# Substitutions in a minibinder against a Clostridium nucleotide pyrophosphohydrolase

Target, a Clostridium nucleotide pyrophosphohydrolase: MNIKELTQKSYQNSNEKGFWEDWEEIKGSDKYKAIEIKTSEAEEDLINNAIGNRLMLITDEVSEAHEALRKKDYDNFKEELADIVIRVASLAGGLNIDLDKEIQKKILKNRKRPYKHNKAF

Starting minibinder, 72 residues: NKESRRDRRVKRLRRQAKRYRDLLQKSNLAVARLEKSPDRNSPATKKLIKKYKKLNKKYHARAMKVHAKLFQ

A model of the two together, with the target as the first chain:
């Protein structure tokens, strides 16, 4: 499974479970494009809160992985790493981010880093 | 013991975190639907929009606080 397929499947599953209902109401559909929804400070807040809520879900998965490691529950730790990746891919899919392209760009950028520099990444 | 108390604290915080994420999504959805309704410019609908925006902001702040506690 490639990144584009992972992104599409992860988003599709979360969308089928209703997790994107608020986002779709904020963004609107092609059917409602004749109704101008202009970006205002209020719309930006709703957009940022919807994205932020999904970021908080990702941090919840990270905290689960951390707790699993602390308990030496390595099977659950591995599962939580998969959950983190799936949640990130779902978010990218919902925002129409070409995650594969962004990852490839970042990998190339990281390969140019000096050996043993002080930065973690 | 300390381990059992931590486990109960983490479980409680995760339930609270999910609850506030759900409330945040519901209030987000309510505002979005009201702002798209045919009567969105009526005084009654504007007042209702303002009420749900205030709730949304409250739930967001509470959700952030609970999620931060999960790392303590």
């Amino acid at each position: 499974m490639n990144i584009k397929e992972l992104t599409q499947k992860s988003y599709q599953n979360s969308n089928e479970k209703g997790f994107w209902e608020d986002w779709e109401e904020i963004k609107g559909s092609d059917k409602y494009k004749a109704i101008e929804i202009k970006t205002s400070e209020a719309e930006e807040d709703l957009i940022n809160n919807a994205i932020g809520n999904r970021l908080m879900l990702i941090t919840d998965e990270v905290s689960e992985a951390h707790e699993a490691l602390r308990k030496k529950d390595y099977d659950n730790f591995k599962e939580e790493l998969a959950d983190i990746v799936i949640r990130v891919a779902s978010l990218a899919g919902g925002l129409n981010i070409d995650l594969d392209k962004e990852i490839q760009k970042k990998i190339l950028k990281n390969r140019k880093r000096p050996y043993k520099h002080n930065k973690a990444f | 013991n300390k381990e059992s108390r931590r486990d109960r604290r983490v479980k409680r915080l995760r339930r609270q975190a999910k609850r506030y994420r759900d409330l945040l999504q519901k209030s987000n959805l309510a505002v979005a639907r009201l702002e798209k309704s045919p009567d969105r410019n009526s005084p009654a609908t504007k007042k209702l929009i303002k009420k749900y925006k205030k709730l949304n902001k409250k739930y967001h702040a509470r959700a952030m606080k609970v999620h931060a506690k999960l790392f303590q």

The site is a helical surface. The binder's first helix runs from the target's E67, R70 and K71, past D60, to D22, E25 and L46. Its second helix lies against the target's N49, M56, V62 and S63.

All structures and binding effects here are model predictions, not experimental findings. Each step modifies the baseline, the best design so far, and substitutions always name binder residues.

## Step 1: L70I and F71W

Problem: Is the L70I/F71W variant predicted to gain or lose affinity against the baseline?

Solution: It is predicted to lose affinity. At the end of the second helix, I70 only grazes the target's D60 and S63, as leucine does. The larger W71 keeps the packing on target V62 and S63 and adds H66. Elsewhere, binder R14 gains a hydrogen bond to target S63, but binder R21 loses its salt bridge to target D60 and binder H67 its hydrogen bond to the target's M56 backbone. These losses may outweigh the gains, though neither substitution can be singled out.

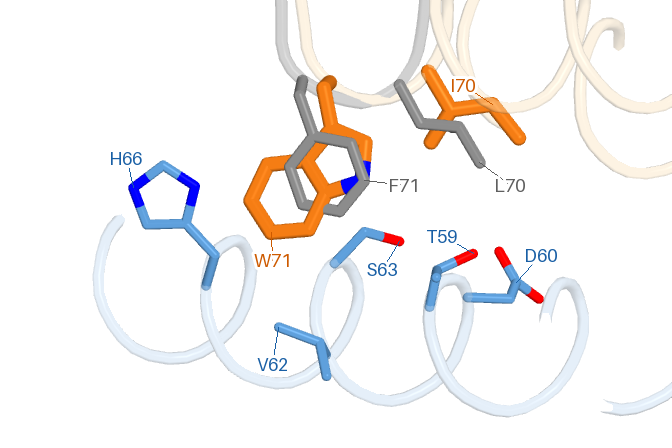
L70I and F71W near target T59, D60, V62, S63 and H66, with old side chains gray, new ones orange and target residues blue. Each close-up shows one of several predicted models, with close polar atoms joined by dashes; the discussion ignores those that don't recur across predictions.

## Step 2: A32I and F71Y

Problem: Is A32I with F71Y a predicted improvement over the baseline?

Solution: No, it is predicted to be a setback. Binder A32 sits against target E25 and I26, and binder F71 against target V62 and S63. Isoleucine adds branched bulk and tyrosine a hydroxyl, either of which might disturb a close fit. The variant cannot be placed reliably, so the cause stays open.

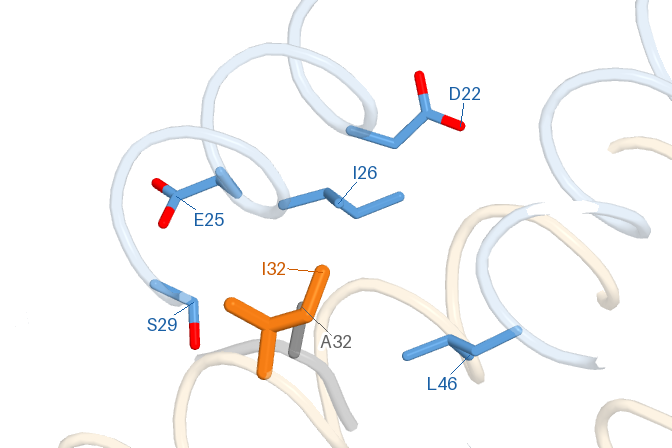
A32I near target D22, E25, I26 and L46.

## Step 3: L29F and F71V

Problem: Where does the L29F/F71V variant stand in predicted binding?

Solution: Behind the baseline. In the first helix, L29 rests on the target's D22 and E25. A rigid ring there may be awkward, while valine at binder position 71 offers less surface to target V62 and S63. With no dependable model of the complex, both ideas are conjecture.

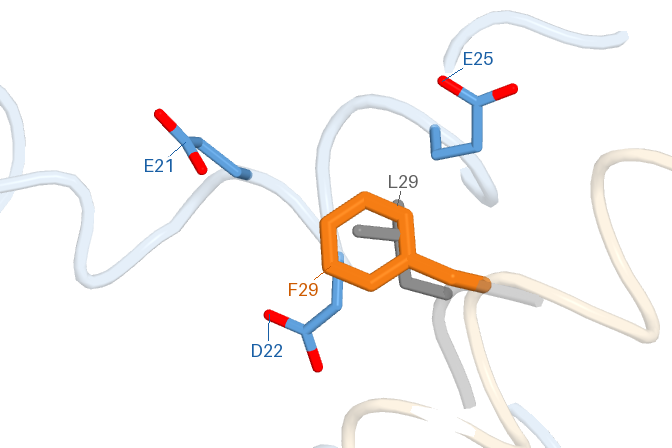
L29F near target E21, D22 and E25.

## Step 4: R6F and R33Y

Problem: How is the R6F/R33Y variant predicted to fare against the baseline?

Solution: It fares far worse. These arginines sit toward opposite ends of the first helix, R6 forming a salt bridge with target E67 and R33 with target E25. Uncharged rings cannot replace that pairing, which plausibly explains the drop, although the variant's position on the target is uncertain.

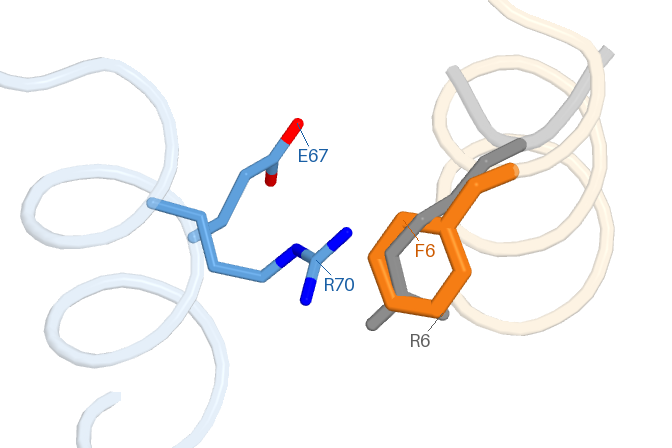
R6F near target E67 and R70.

## Step 5: N28M

Problem: Is the predicted effect of N28M on affinity enhancing, neutral or detrimental?

Solution: Detrimental. The amide of binder N28 hydrogen-bonds to the target's D22 and to its L46 backbone. Methionine is longer and cannot donate such bonds. No trustworthy binding geometry emerges, but this isolated change suggests that a compact polar group suits the spot.

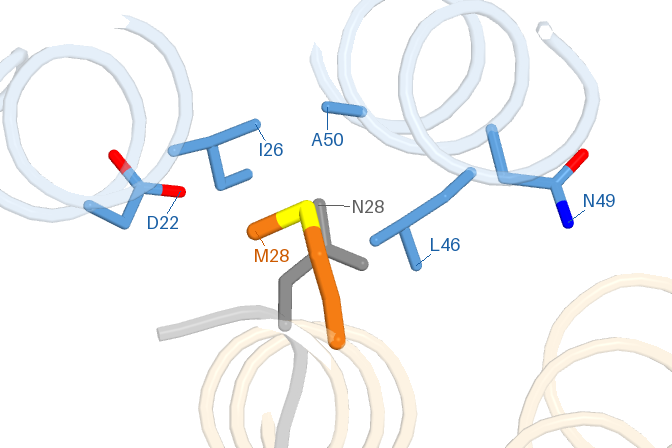
N28M near target D22, I26, L46, N49 and A50.

## Step 6: Q25S

Problem: Should Q25S be a priority when choosing binders to make?

Solution: There is no particular reason, as predicted binding is about unchanged. Binder Q25 hydrogen-bonds to the target's F19 backbone and to D22, on which it also packs. The shorter serine only brushes target D22 and N53. Those bonds apparently add little, perhaps because water serves their partners equally well.

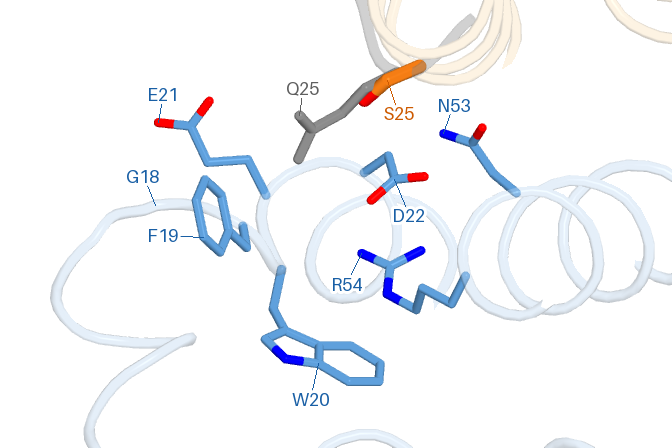
Q25S near target F19, D22 and N53.

## Step 7: L70I

Problem: Is L70I alone expected to gain or lose affinity?

Solution: It is expected to lose affinity. Binder L70 has only slight contact with target D60 and S63, and the variant's placement is unreliable, so contacts explain little. Isoleucine branches next to the backbone and may fit this helix less well. The loss in step 1 therefore need not come from F71W.

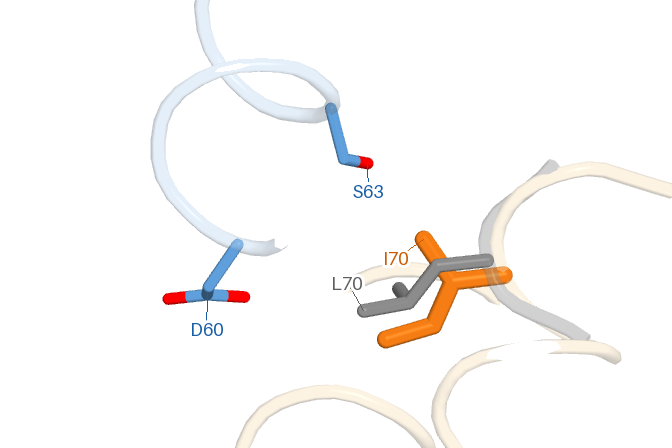
L70I near target D60 and S63.

## Step 8: Q72E

Problem: Does Q72E improve on the baseline's predicted binding?

Solution: Yes, it is a predicted improvement, and Q72E joins the baseline. Neither glutamine nor glutamate at the binder's last position holds a steady contact with the target, and binder A32 loses its packing on target I26. The contacts do not explain the gain. An added negative charge on this very basic binder might help indirectly.

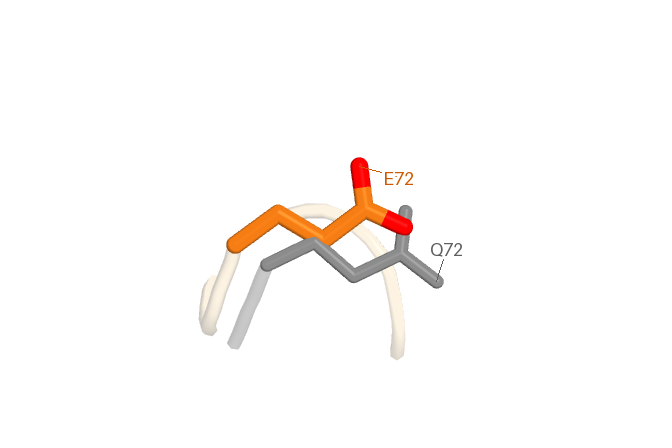
Q72E, with no target residue close enough to be drawn.

## Step 9: H67F

Problem: Where does H67F place the binder's predicted affinity relative to the baseline?

Solution: Ahead, so H67F is carried forward. In the second helix, histidine packs on target M56 and hydrogen-bonds to its backbone. Phenylalanine gives up that bond but spreads across target M56, T59 and D60. Broader ring coverage of this partly nonpolar patch may be what helps.

The first helix also resettles. Binder L24 shifts from target N53 to M56, binder A32 from target E25 to L46, and binder N28 packs on target N49, while binder Q25 loses its bond to target F19.

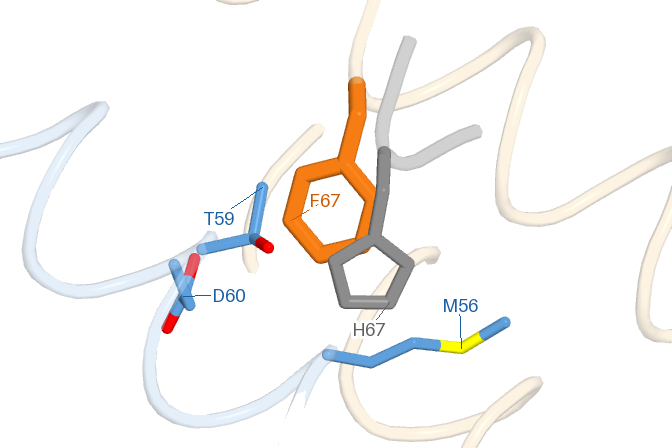
H67F near target M56, T59 and D60.

## Step 10: E3K

Problem: How does E3K fare against the baseline in predicted binding?

Solution: About equally, and it is not kept. Binder E3, near the start of the first helix, lies close to the like-charged E67 of the target. Lysine removes that repulsion but finds no lasting partner, and binder L70 loses its packing on target S63. Charge at this peripheral position seems to matter little.

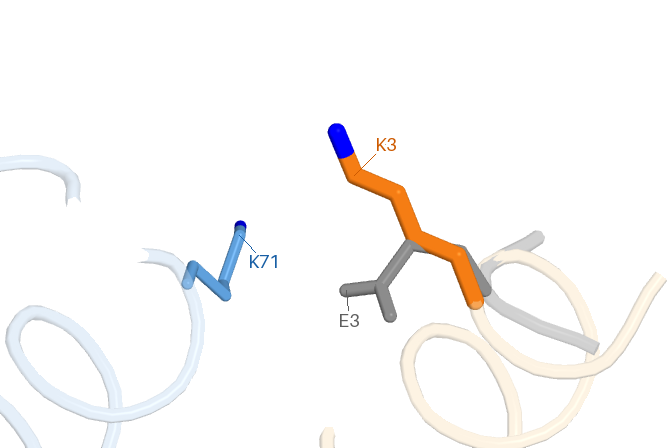
E3K near target K71.

## Step 11: E35D

Problem: Would the predictions class E35D as enhancing, neutral or detrimental?

Solution: Neutral. Binder E35, late in the first helix, skims the target's A42 and L46, and the shorter aspartate skims only A42. Neither acid offers much to these nonpolar residues, so there is probably little to lose.

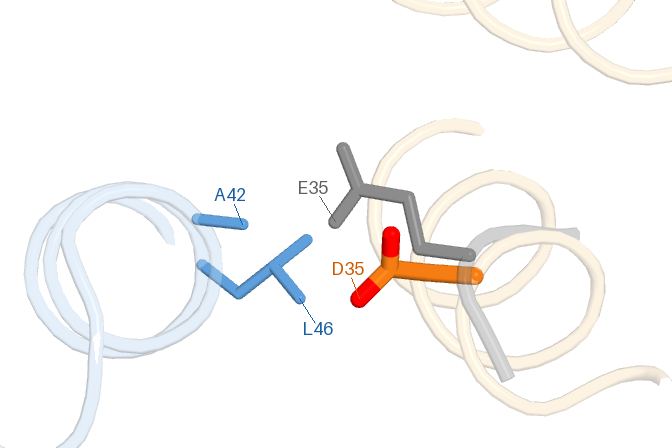
E35D near target A42 and L46.

## Step 12: L70Q

Problem: Does L70Q deserve priority among the binders to make?

Solution: No, because predicted binding falls sharply. Glutamine keeps leucine's packing on target S63 and adds a hydrogen bond to it. However, binder R14 loses its salt bridge to target D60, and binder F67 no longer packs on target M56 or D60. A polar residue here seems to unsettle its neighbors by more than the new bond repays.

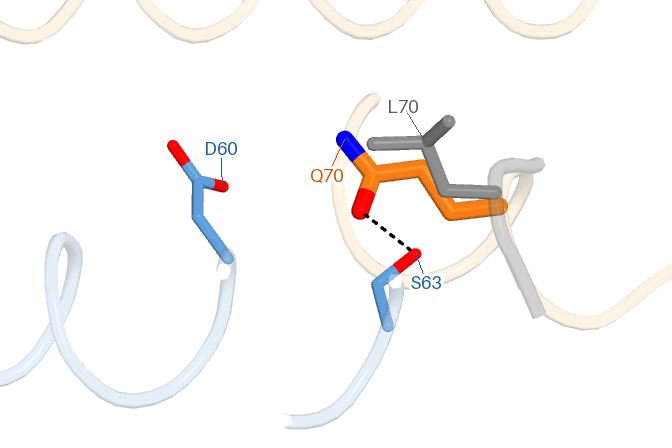
L70Q near target D60 and S63.

## Step 13: F67Y and L70F

Problem: Does the F67Y/L70F variant gain or lose predicted affinity?

Solution: Neither; predicted affinity is roughly conserved and the baseline stands. Binder Y67 still covers target M56, T59 and D60, adding hydrogen bonds to D60 and the M56 backbone. Binder F70 packs on target S63 as leucine does. Meanwhile, binder R14 loses its salt bridge to target D60 and binder R21 a backbone hydrogen bond with target N53. Gains and losses may cancel.

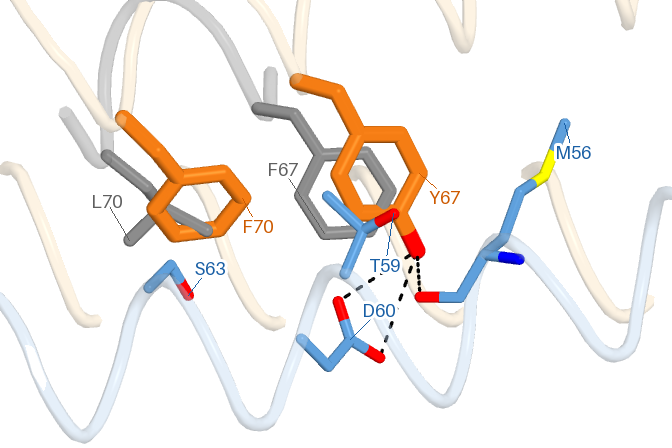
F67Y and L70F near target M56, T59, D60 and S63.

## Step 14: E35Y and N56Y

Problem: Is E35Y with N56Y a predicted improvement over the baseline?

Solution: Yes, and both substitutions enter the baseline. Binder Y35 packs on target A42 and L46, which glutamate hardly reaches. On the second helix, Y56 turns asparagine's glancing contact with target N49 into packing and a hydrogen bond to its backbone. Binder L70 loses its packing on target S63. The long rings appear to fill gaps at the interface, though their separate contributions are unknown.

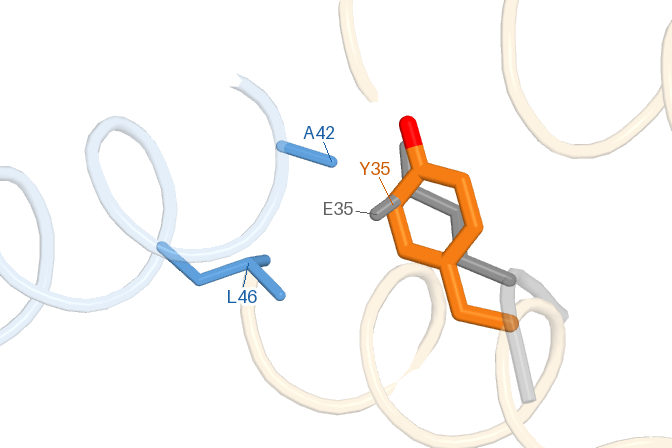
E35Y near target A42 and L46.

## Step 15: R6I and F71Y

Problem: Where does the R6I/F71Y variant stand in predicted binding?

Solution: Far behind the baseline. Binder I6 still packs on target R70 but cannot keep the salt bridge to target E67. Binder Y71 retains the packing on target V62, S63 and H66 and hydrogen-bonds to the S63 backbone.

Binder D7 switches its salt bridge from target K71 to R70, binder V10 packs on target E67, and binder R14 bonds to the target's S63 backbone. Losing R6 is a plausible cause, as in step 4, but F71Y also appears in an earlier setback.

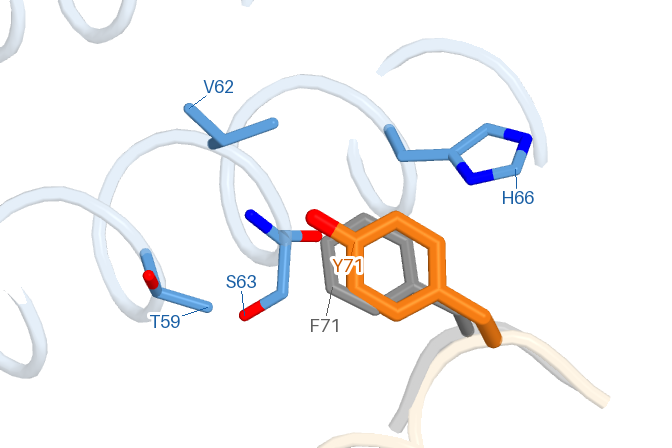
F71Y near target T59, V62, S63 and H66.

## Step 16: Q25V and F67H

Problem: How is Q25V with F67H expected to fare against the baseline?

Solution: About equally, so neither is kept. Binder V25 packs on target D22 without glutamine's hydrogen bond. The restored H67 now covers target M56, T59 and D60 as phenylalanine does, while binder L24 gains packing on target N53 and binder F71 on target T59. Coverage of the patch may matter more than which ring supplies it, though Q25V could be masking a cost.

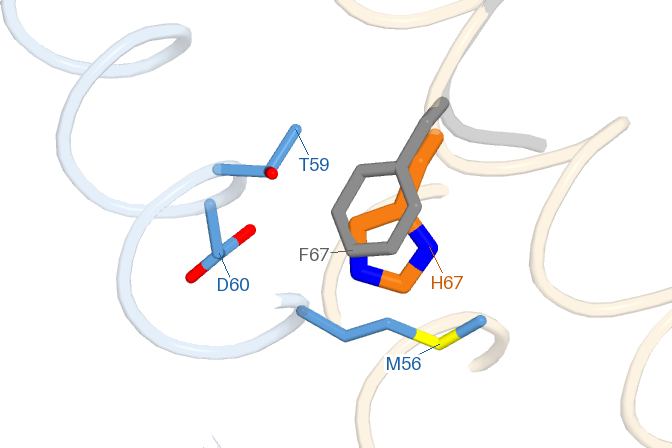
F67H near target M56, T59 and D60.

## Step 17: R21N

Problem: Is R21N enhancing, neutral or detrimental for predicted affinity?

Solution: Neutral, leaving the baseline as it is. Binder R21, midway along the first helix, packs on target M56 and L57 but by now has no salt bridge. Asparagine keeps L57, gives up M56 and hydrogen-bonds to the target's N53 backbone, while binder Y56 gains packing on target N53. The exchange appears even.

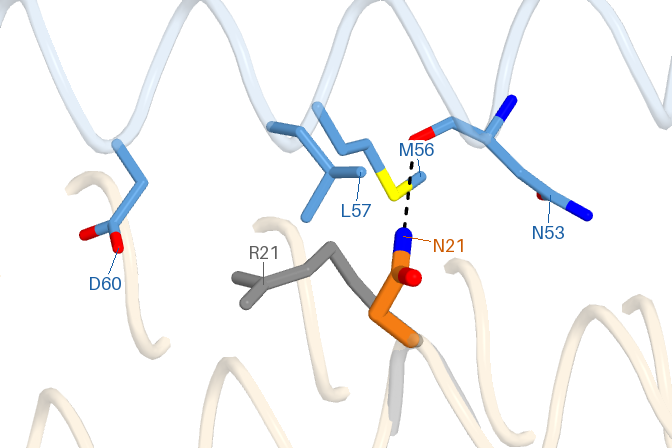
R21N near target N53, M56, L57 and D60.

## The resulting design

The best design carries E35Y, N56Y, H67F and Q72E: NKESRRDRRVKRLRRQAKRYRDLLQKSNLAVARLYKSPDRNSPATKKLIKKYKKLYKKYHARAMKVFAKLFE

It is predicted to bind far better than the starting design, and its interface is modelled with confidence.

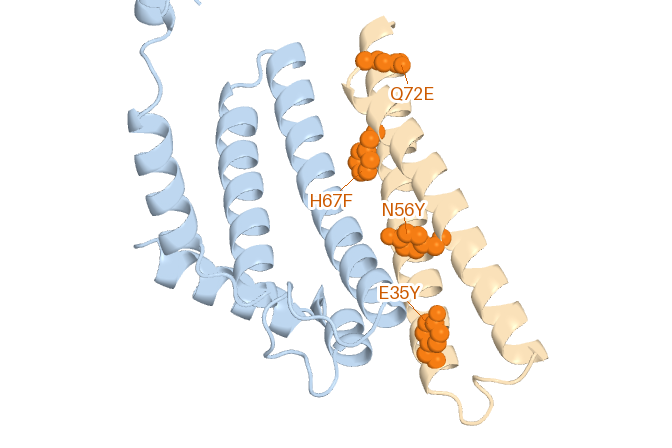
The whole final complex, with the target pale blue, the binder pale orange and side chains that differ from the start as orange spheres.

## What this target wants from a binder

The predictions favor a ring at binder position 67 across target M56, T59 and D60, with binder L24, H60, A63 and M64 also gathered on target M56. They favor tyrosines at binder positions 35 and 56, tested only together, against target A42, L46 and N49, and a compact amide at 28 near target L46 and N49. Glutamate at binder position 72 helps for reasons the contacts leave unclear.

Around this core, the predictions support keeping binder R6, R14 and R33 opposite target E67, D60 and E25, and binder F71 on target V62, S63 and H66, although none is changed in isolation. Binder position 70 appears to suit leucine, or possibly phenylalanine, while positions 3, 21 and 25 tolerate the changes tried.

The predictions argue against methionine at binder position 28, isoleucine and especially glutamine at 70, and variants that trade R6 for a nonpolar residue. They also caution against counting on a new hydrogen bond when it comes at the expense of nearby packing or salt bridges.